# A helical minibinder against a Hymenobacter STAS/SEC14 domain

The target is a STAS/SEC14 domain-containing protein from Hymenobacter, possibly just one domain of the full protein.

Target sequence: MLTLPSEEYLQIVFRSDLNVLVGRWMRQTTPSEMQQGYHDLLDVAVSQNCRRWLVDVRRRDHANQDGTSWMQQTFFPQLAPRLGSKVSLAYLFAPSHLNDLEADATVPPLTYFDGRPYRVQRFVEEHIAMSWLDNCRLEEQHELSQSAIM

The starting binder is a helical miniprotein of 68 residues.

Starting sequence: QRYFLKLFRRLRKELPETADADAYRLAFRLFQEMAERLKREGRPFTEEDVDELIARIKRELRRRRRAQ

Structure prediction before any mutation:
């Protein structure tokens, strides 16, 4: 496990035992802080060749910050080119925030992510999110063993 | 410390998009080596140390590309 120096609004931990990157947002941020934190998180992911992320947003004031146009149009498209294949992001919400997110008509449904070169899934329990990420690892390994690429 | 993130942020601005993973893995390794050395010498990181790390990373990446 590697705890990395980071800004006070975002804790970054790399779980080398699981090959999972954990980003924990510690408070609501400004847009500038959010963009910097996500860039830092991606830089760390690239340094560790990590394509499975747990993103903990339970401490934010608002449910929908990661559905912004910056995330959809600028940040998410960088993931696969920089990491070589599909990135899986497990978002960990407070239950009340997930309810708010599901009621928000401006939030695209999860089917919006179908067919994209990244996966996004939402959870309220960390152990379930981690199990989903492990399943993503198993699926990646299965695809690689069947791939023509050596 | 704060120089770790500064190194990565400078790499993002200064390096071409090719070989990004190699640059970041090398940067992580070289930063750890320098941090250990500076701890033994009892002196803090400086901006000049970050400049040196960037220069070393660029030289090594050029060397690796020529070997391809």
């Amino acid at each position: 496990m590697l705890t990395l120096p980071s800004e006070e609004y975002l804790q970054i931990v790399f779980r080398s035992d699981l090959n999972v990157l954990v980003g924990r947002w510690m408070r609501q941020t400004t847009p500038s802080e959010m963009q910097q934190g996500y860039h830092d998180l991606l830089d760390v992911a690239v340094s560790q060749n990590c394509r499975r992320w747990l993103v903990d947003v339970r401490r934010r004031d608002h449910a929908n910050q990661d559905g912004t146009s910056w995330m959809q149009q600028t940040f998410f498209p960088q993931l696969a080119p920089r990491l070589g294949s599909k990135v899986s992001l497990a978002y960990l919400f407070a239950p009340s925030h997930l309810n708010d997110l599901e009621a928000d008509a401006t939030v695209p449904p999860l089917t919006y992510f179908d067919g994209r070169p990244y996966r996004v899934q939402r959870f309220v329990e960390e152990h379930i999110a981690m199990s989903w990420l492990d399943n993503c690892r198993l699926e990646e390994q299965h695809e690689l063993s069947q791939s023509a690429i050596m | 410390q704060r120089y770790f993130l500064k190194l990565f942020r400078r790499l993002r601005k200064e390096l071409p998009e090719t070989a990004d993973a190699d640059a970041y893995r090398l940067a992580f390794r070289l930063f750890q080596e320098m941090a250990e050395r500076l701890k033994r010498e009892g002196r803090p990181f400086t901006e000049e140390d970050v400049d040196e790390l960037i220069a070393r990373i660029k030289r090594e990446l050029r060397r690796r590309r020529r070997a391809q």

The site centres on a target helix carrying Q36, H39, D40, D43, V44, V46, S47 and Q48. Nearby lie the strand residues L2, L4 and I12, the loop P5–S6–E7, and N49 and R82. None of these binders has been made or tested; structures and binding effects alike are computed.

At the start, the binder's first helix lays F4 on target L4, L5 on S6 and D40, and F8 on D43, V44 and S47, while R9 and R12 pair with acidic target residues. Its second helix contributes Y24, R25 and F28. Each design is compared with the reference, meaning the best design up to that point.

## The binder's N-terminus and first helix

With R9→Q, the predicted verdict is weaker binding. Binder R9 forms salt bridges with target E7 and D40 and lies against Q36, whereas the glutamine design has no reliable docked position. Glutamine can hydrogen bond, but it is shorter and neutral, so it is probably a poor substitute between carboxylates.

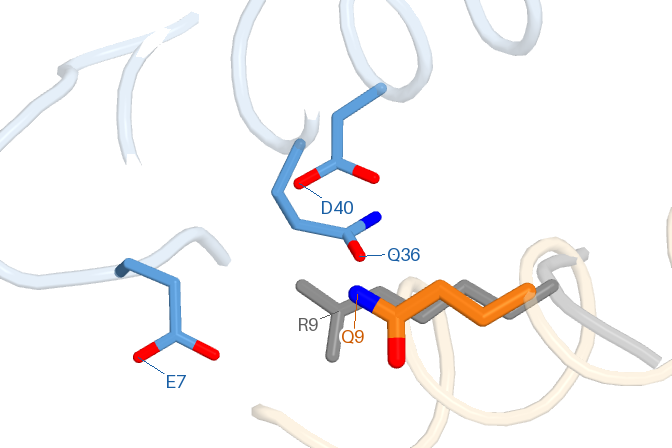
R9→Q near target E7, Q36 and D40, with the old side chain gray, the new one orange and target residues blue. The close-ups each come from a single predicted structure, whose polar contacts are dashed; a bond that most other predictions lack is treated as absent in the text.

Swap in Q1→A and the binder is expected to bind much like the reference. Q1, at the tip of the chain, only grazes target P5, and alanine rests against the same ring. The glutamine amide seems to add little here, and the reference stays as it is.

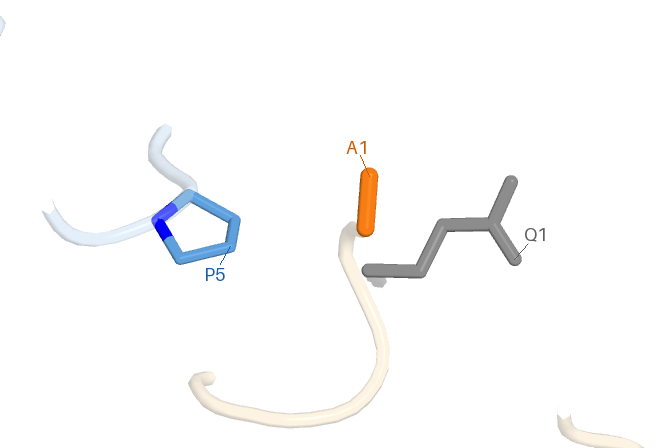
Q1→A beside target P5.

Placed in the reference, Q1→W impairs predicted binding. The light touch on target P5 gives way to a complex that cannot be modelled with confidence. Tryptophan often stacks well on proline, but since glutamine and alanine are both tolerated, this spot may not suit so large a ring.

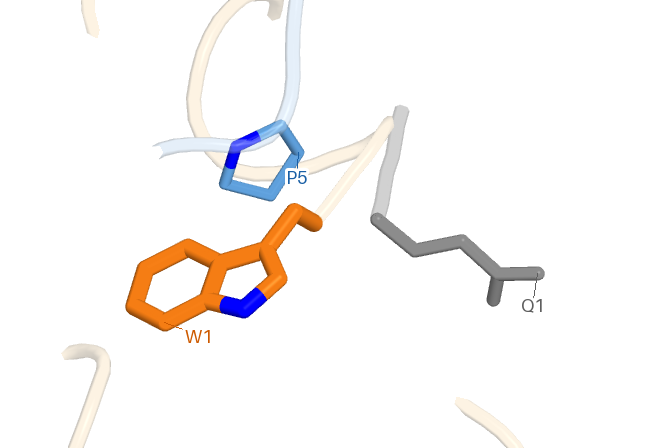
Q1→W beside target P5, with the variant laid onto the earlier design's pose.

If F8→L is introduced, predicted binding improves greatly. Binder F8 spans target D43, V44 and S47; leucine keeps D43 and V44 and lets go of S47. Touching less of the target is no handicap, perhaps because a smaller, more flexible hydrophobic side chain lets the helices settle together better. This design becomes the reference.

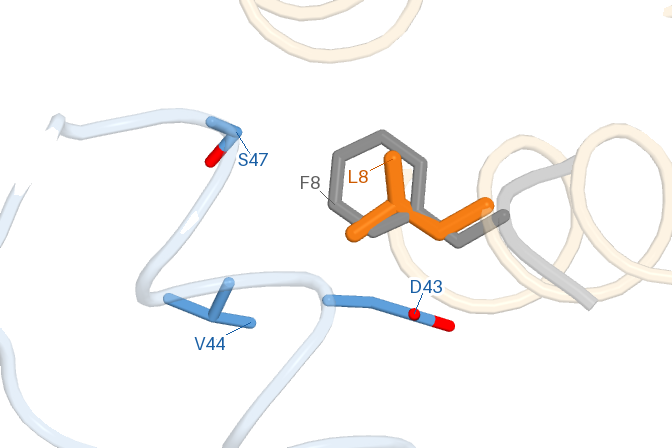
F8→L against target D43, V44 and S47.

## Both binder helices along the target helix

Make the replacement F28→Y and predicted binding stays about the same. Binder F28, in the second helix, now lies against target L2 and Q48, and tyrosine holds only Q48. An aromatic ring appears to serve with or without the hydroxyl, and the reference keeps phenylalanine.

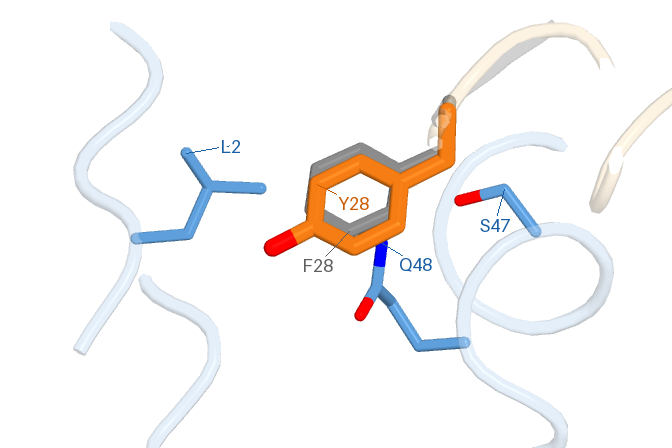
F28→Y among target L2, S47 and Q48.

In the reference, R9→P sharply reduces predicted binding. Arginine's salt bridges to target E7 and D40 are no longer possible, and no dependable pose emerges. Proline also lacks the backbone NH that a helix needs, which may explain why it costs more than glutamine did.

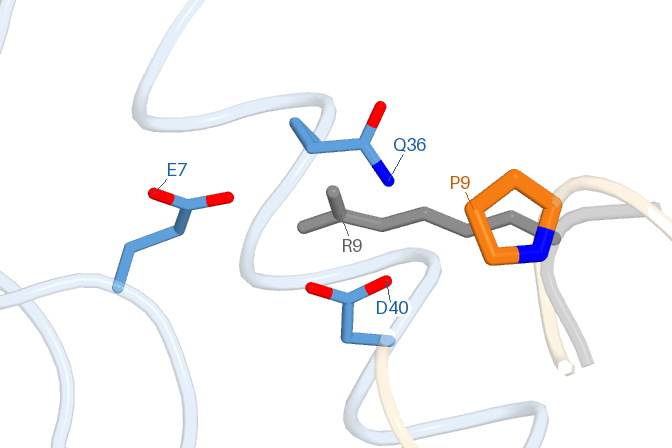
R9→P near target E7, Q36 and D40, with the variant laid onto the earlier design's pose.

With R25→Q/E36→A, the prediction is stronger binding. Binder R25 touches target S47 and N49 and hydrogen bonds to the latter. Glutamine stays on S47 but bonds to the backbone of V46, a natural partner for an amide near the end of a helix. Binder position 36 has no lasting target contact as either residue, though losing a negative charge could help near an acidic site. The credit cannot be divided, and both replacements enter the reference.

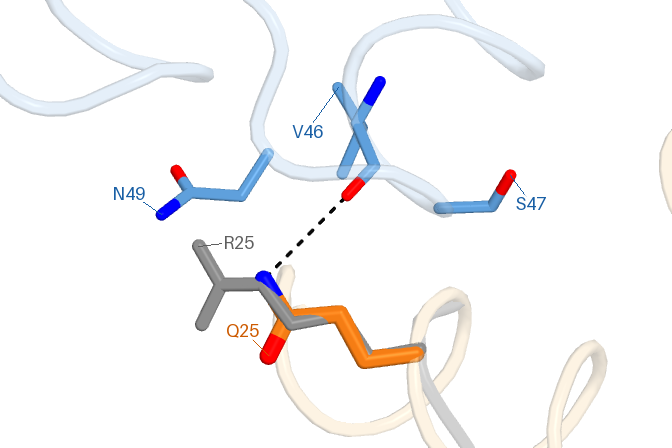
R25→Q beside target V46, S47 and N49.

Swap in L8→A/R12→E and the result is a far weaker predicted binder, with no trustworthy pose. In the reference, L8 covers target D43 and V44, while R12 lies on H39 and D43 and forms a salt bridge with D43. Alanine removes most of the hydrophobic side chain, and glutamate would put like charges together. Either could account for the loss.

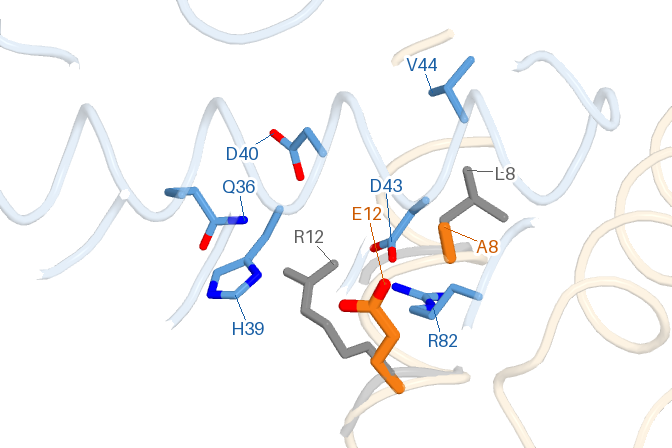
L8→A/R12→E with target Q36, H39, D40, D43, V44 and R82, the variant laid onto the earlier design's pose.

On its own, L8→N severely impairs computed binding. Leucine's contacts with target D43 and V44 give way to an uncertain docking. Asparagine has a similar branching pattern but is polar, which suggests that the methyl groups of V44 need a nonpolar partner.

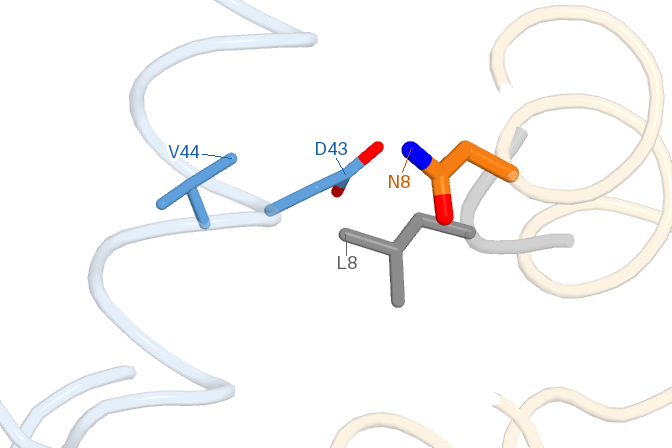
L8→N against target D43 and V44.

If A19→S/A21→V is introduced, predicted binding declines. Binder position 19, in a loop, only brushes target R82 before and after. A21 skims V46 and R82, whereas valine presses on V46. Elsewhere, binder Y24 gains a hydrogen bond to R82 and Q25 loses its bond to the V46 backbone. The added bulk may shift the second helix, but neither replacement is tested alone.

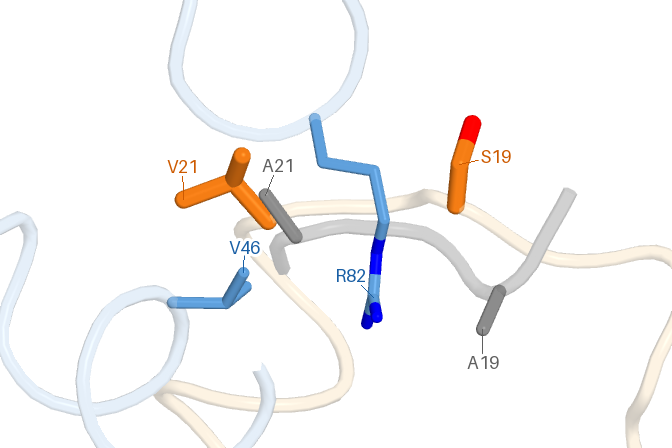
A19→S/A21→V near target V46 and R82.

## The target's N-terminal loop and the surface around V44

Swap in R2→M and the binder is predicted to be much stronger. R2, in the binder's N-terminal loop, hardly reaches target P5, while methionine lies along P5, S6 and E7. Although E7 is acidic, the arginine makes no salt bridge with it, and a flexible nonpolar chain probably fits the loop's surface better. This design is the new reference.

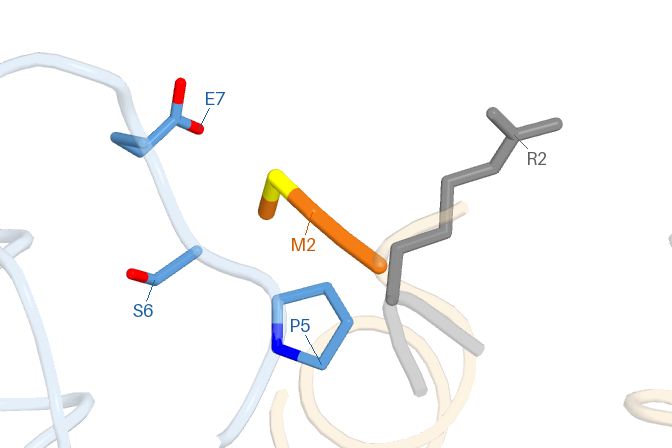
R2→M along target P5, S6 and E7.

Introduced into this reference, L8→I greatly weakens predicted binding. Leucine touches target D43 and V44, but isoleucine touches only D43. The two are isomers, so shape is the likely cause: isoleucine branches next to the backbone, which changes its reach and suits a helix less well.

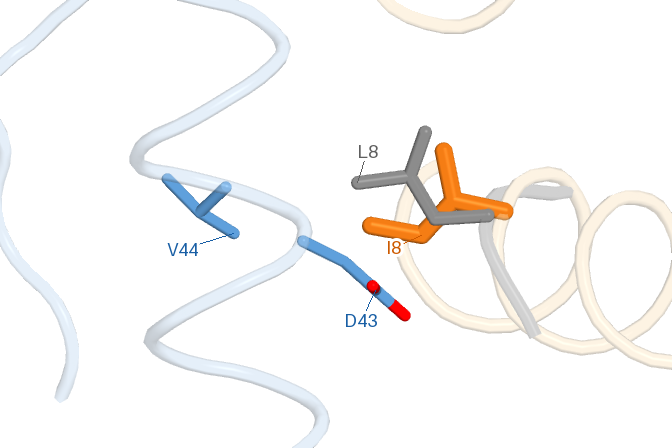
L8→I against target D43 and V44.

With Q25→R/D49→N, the predicted verdict is little change. The restored arginine lies on target S47 without glutamine's bond to the V46 backbone, and binder position 49, in the third helix, has no consistent target contact either way. Unless the replacements offset each other, that hydrogen bond is dispensable, a reason not to credit Q25 alone for the earlier gain. The reference is unchanged.

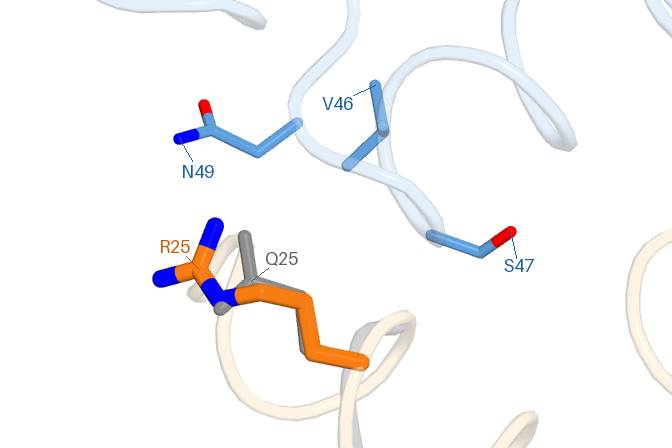
Q25→R beside target V46, S47 and N49.

Put in L5→Y/F28→N and the binder ends up far weaker in the prediction. Binder L5 sits on target S6 and D40; tyrosine keeps S6 but leaves D40 for I12 and V44. Asparagine hydrogen bonds to Q48 in place of phenylalanine's packing on L2 and Q48, and binder M2 comes off P5. The new contacts evidently do not compensate, though the loss cannot be assigned to either replacement.

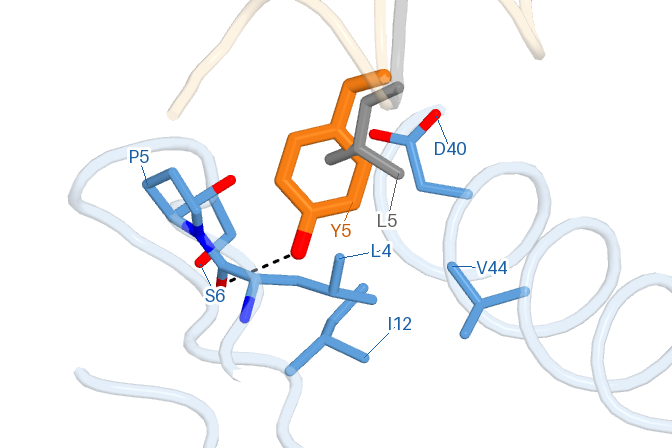
L5→Y among target L4, P5, S6, I12, D40 and V44.

Swapped into the reference, L8→F/Q25→R strongly lowers predicted binding. Phenylalanine again extends from target D43 and V44 to S47, and arginine stays on S47 without the bond to V46. Since R25 was tolerated alongside D49→N, and F8→L alone gave a large gain, phenylalanine is the likelier cause.

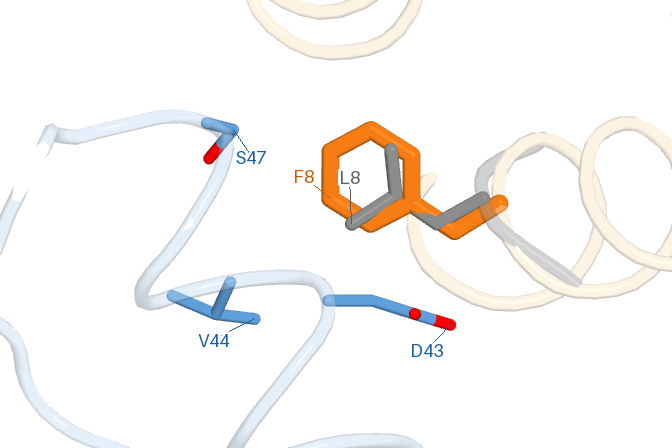
L8→F against target D43, V44 and S47.

## Contacts around target D40 and D43

If R9→H is introduced, predicted binding falls steeply. Where arginine bridges target E7 and D40 and touches Q36, histidine yields no convincing complex. It is shorter and mostly uncharged at neutral pH, so, like glutamine and proline, it presumably cannot satisfy these carboxylates.

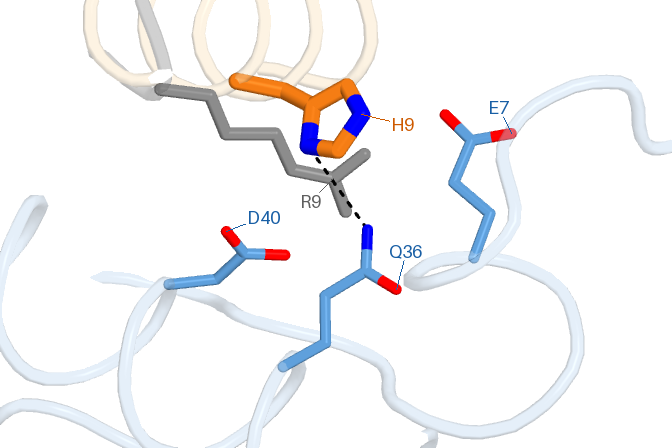
R9→H near target E7, Q36 and D40.

Swap in L5→M/A21→Y and a much weaker binder is expected. In the reference, L5 rests on target S6 and D40, and A21 just reaches V46 and R82. The variant has no reliable pose, so its contacts cannot explain the result. Methionine may fit less snugly, or tyrosine may crowd a space that suits alanine.

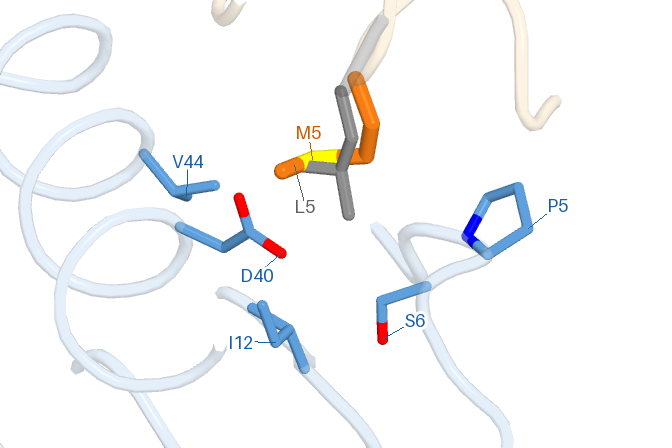
L5→M among target P5, S6, I12, D40 and V44.

Placed in the reference, R12→Q/F28→V markedly impairs predicted binding, leaving the docking unresolved. Binder R12 had lain on target H39 and paired with D43, while F28 covered L2 and Q48. Glutamine removes the charge and valine shortens the hydrophobic reach, and either or both may be responsible.

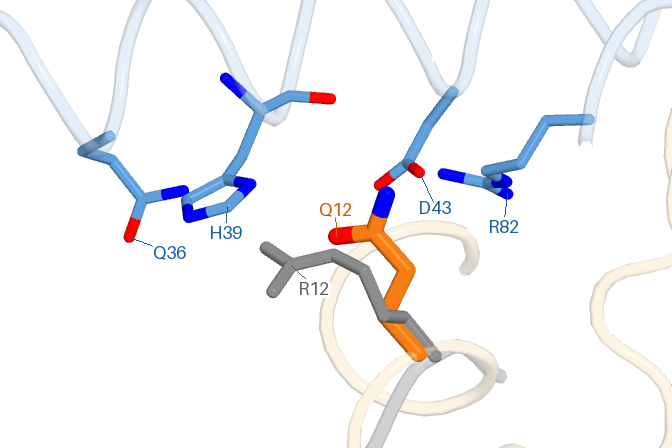
R12→Q near target Q36, H39, D43 and R82, with the variant laid onto the earlier design's pose.

## The interface as a whole

The best design carries R2→M/F8→L/R25→Q/E36→A. It is predicted to bind far better than the starting binder, with a confidently modelled interface.

Final sequence: QMYFLKLLRRLRKELPETADADAYQLAFRLFQEMAARLKREGRPFTEEDVDELIARIKRELRRRRRAQ

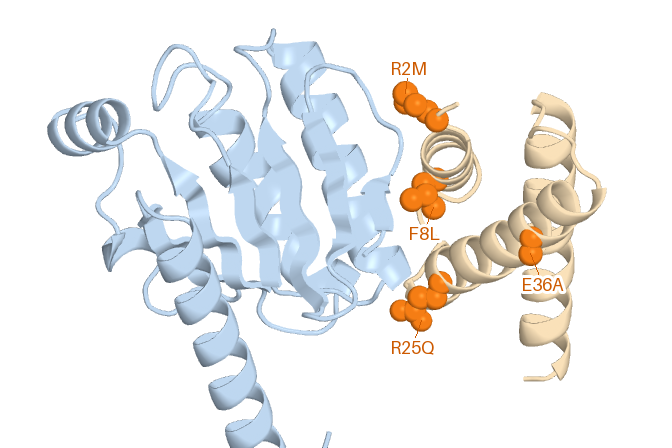
The whole final complex, with the target pale blue, the binder pale orange and the side chains that differ from the start as orange spheres.

The predictions favor a binder that combines well-fitted nonpolar side chains with positive charge. The clearest preferences are methionine at binder position 2 along target P5–E7, leucine at 8 on D43 and V44, and arginine at 9 between E7 and D40. R12 opposite D43, L5 on S6 and D40, and a small residue at 21 look worth keeping, although they were changed only in pairs.

On the second helix, position 28 accepts phenylalanine or tyrosine against target Q48, and position 25 appears to take glutamine or arginine at S47. Binder F4 on target L4, and Y24, which lies on D43, V46 and S47 and hydrogen bonds to R82, also carry the interface but were never varied.

The predictions argue against tryptophan at binder position 1, against phenylalanine, isoleucine or asparagine at 8, and against giving up the arginine at 9. More tentatively, they disfavor a neutral or acidic residue at 12, added bulk at 21, and a small nonaromatic side chain at 28.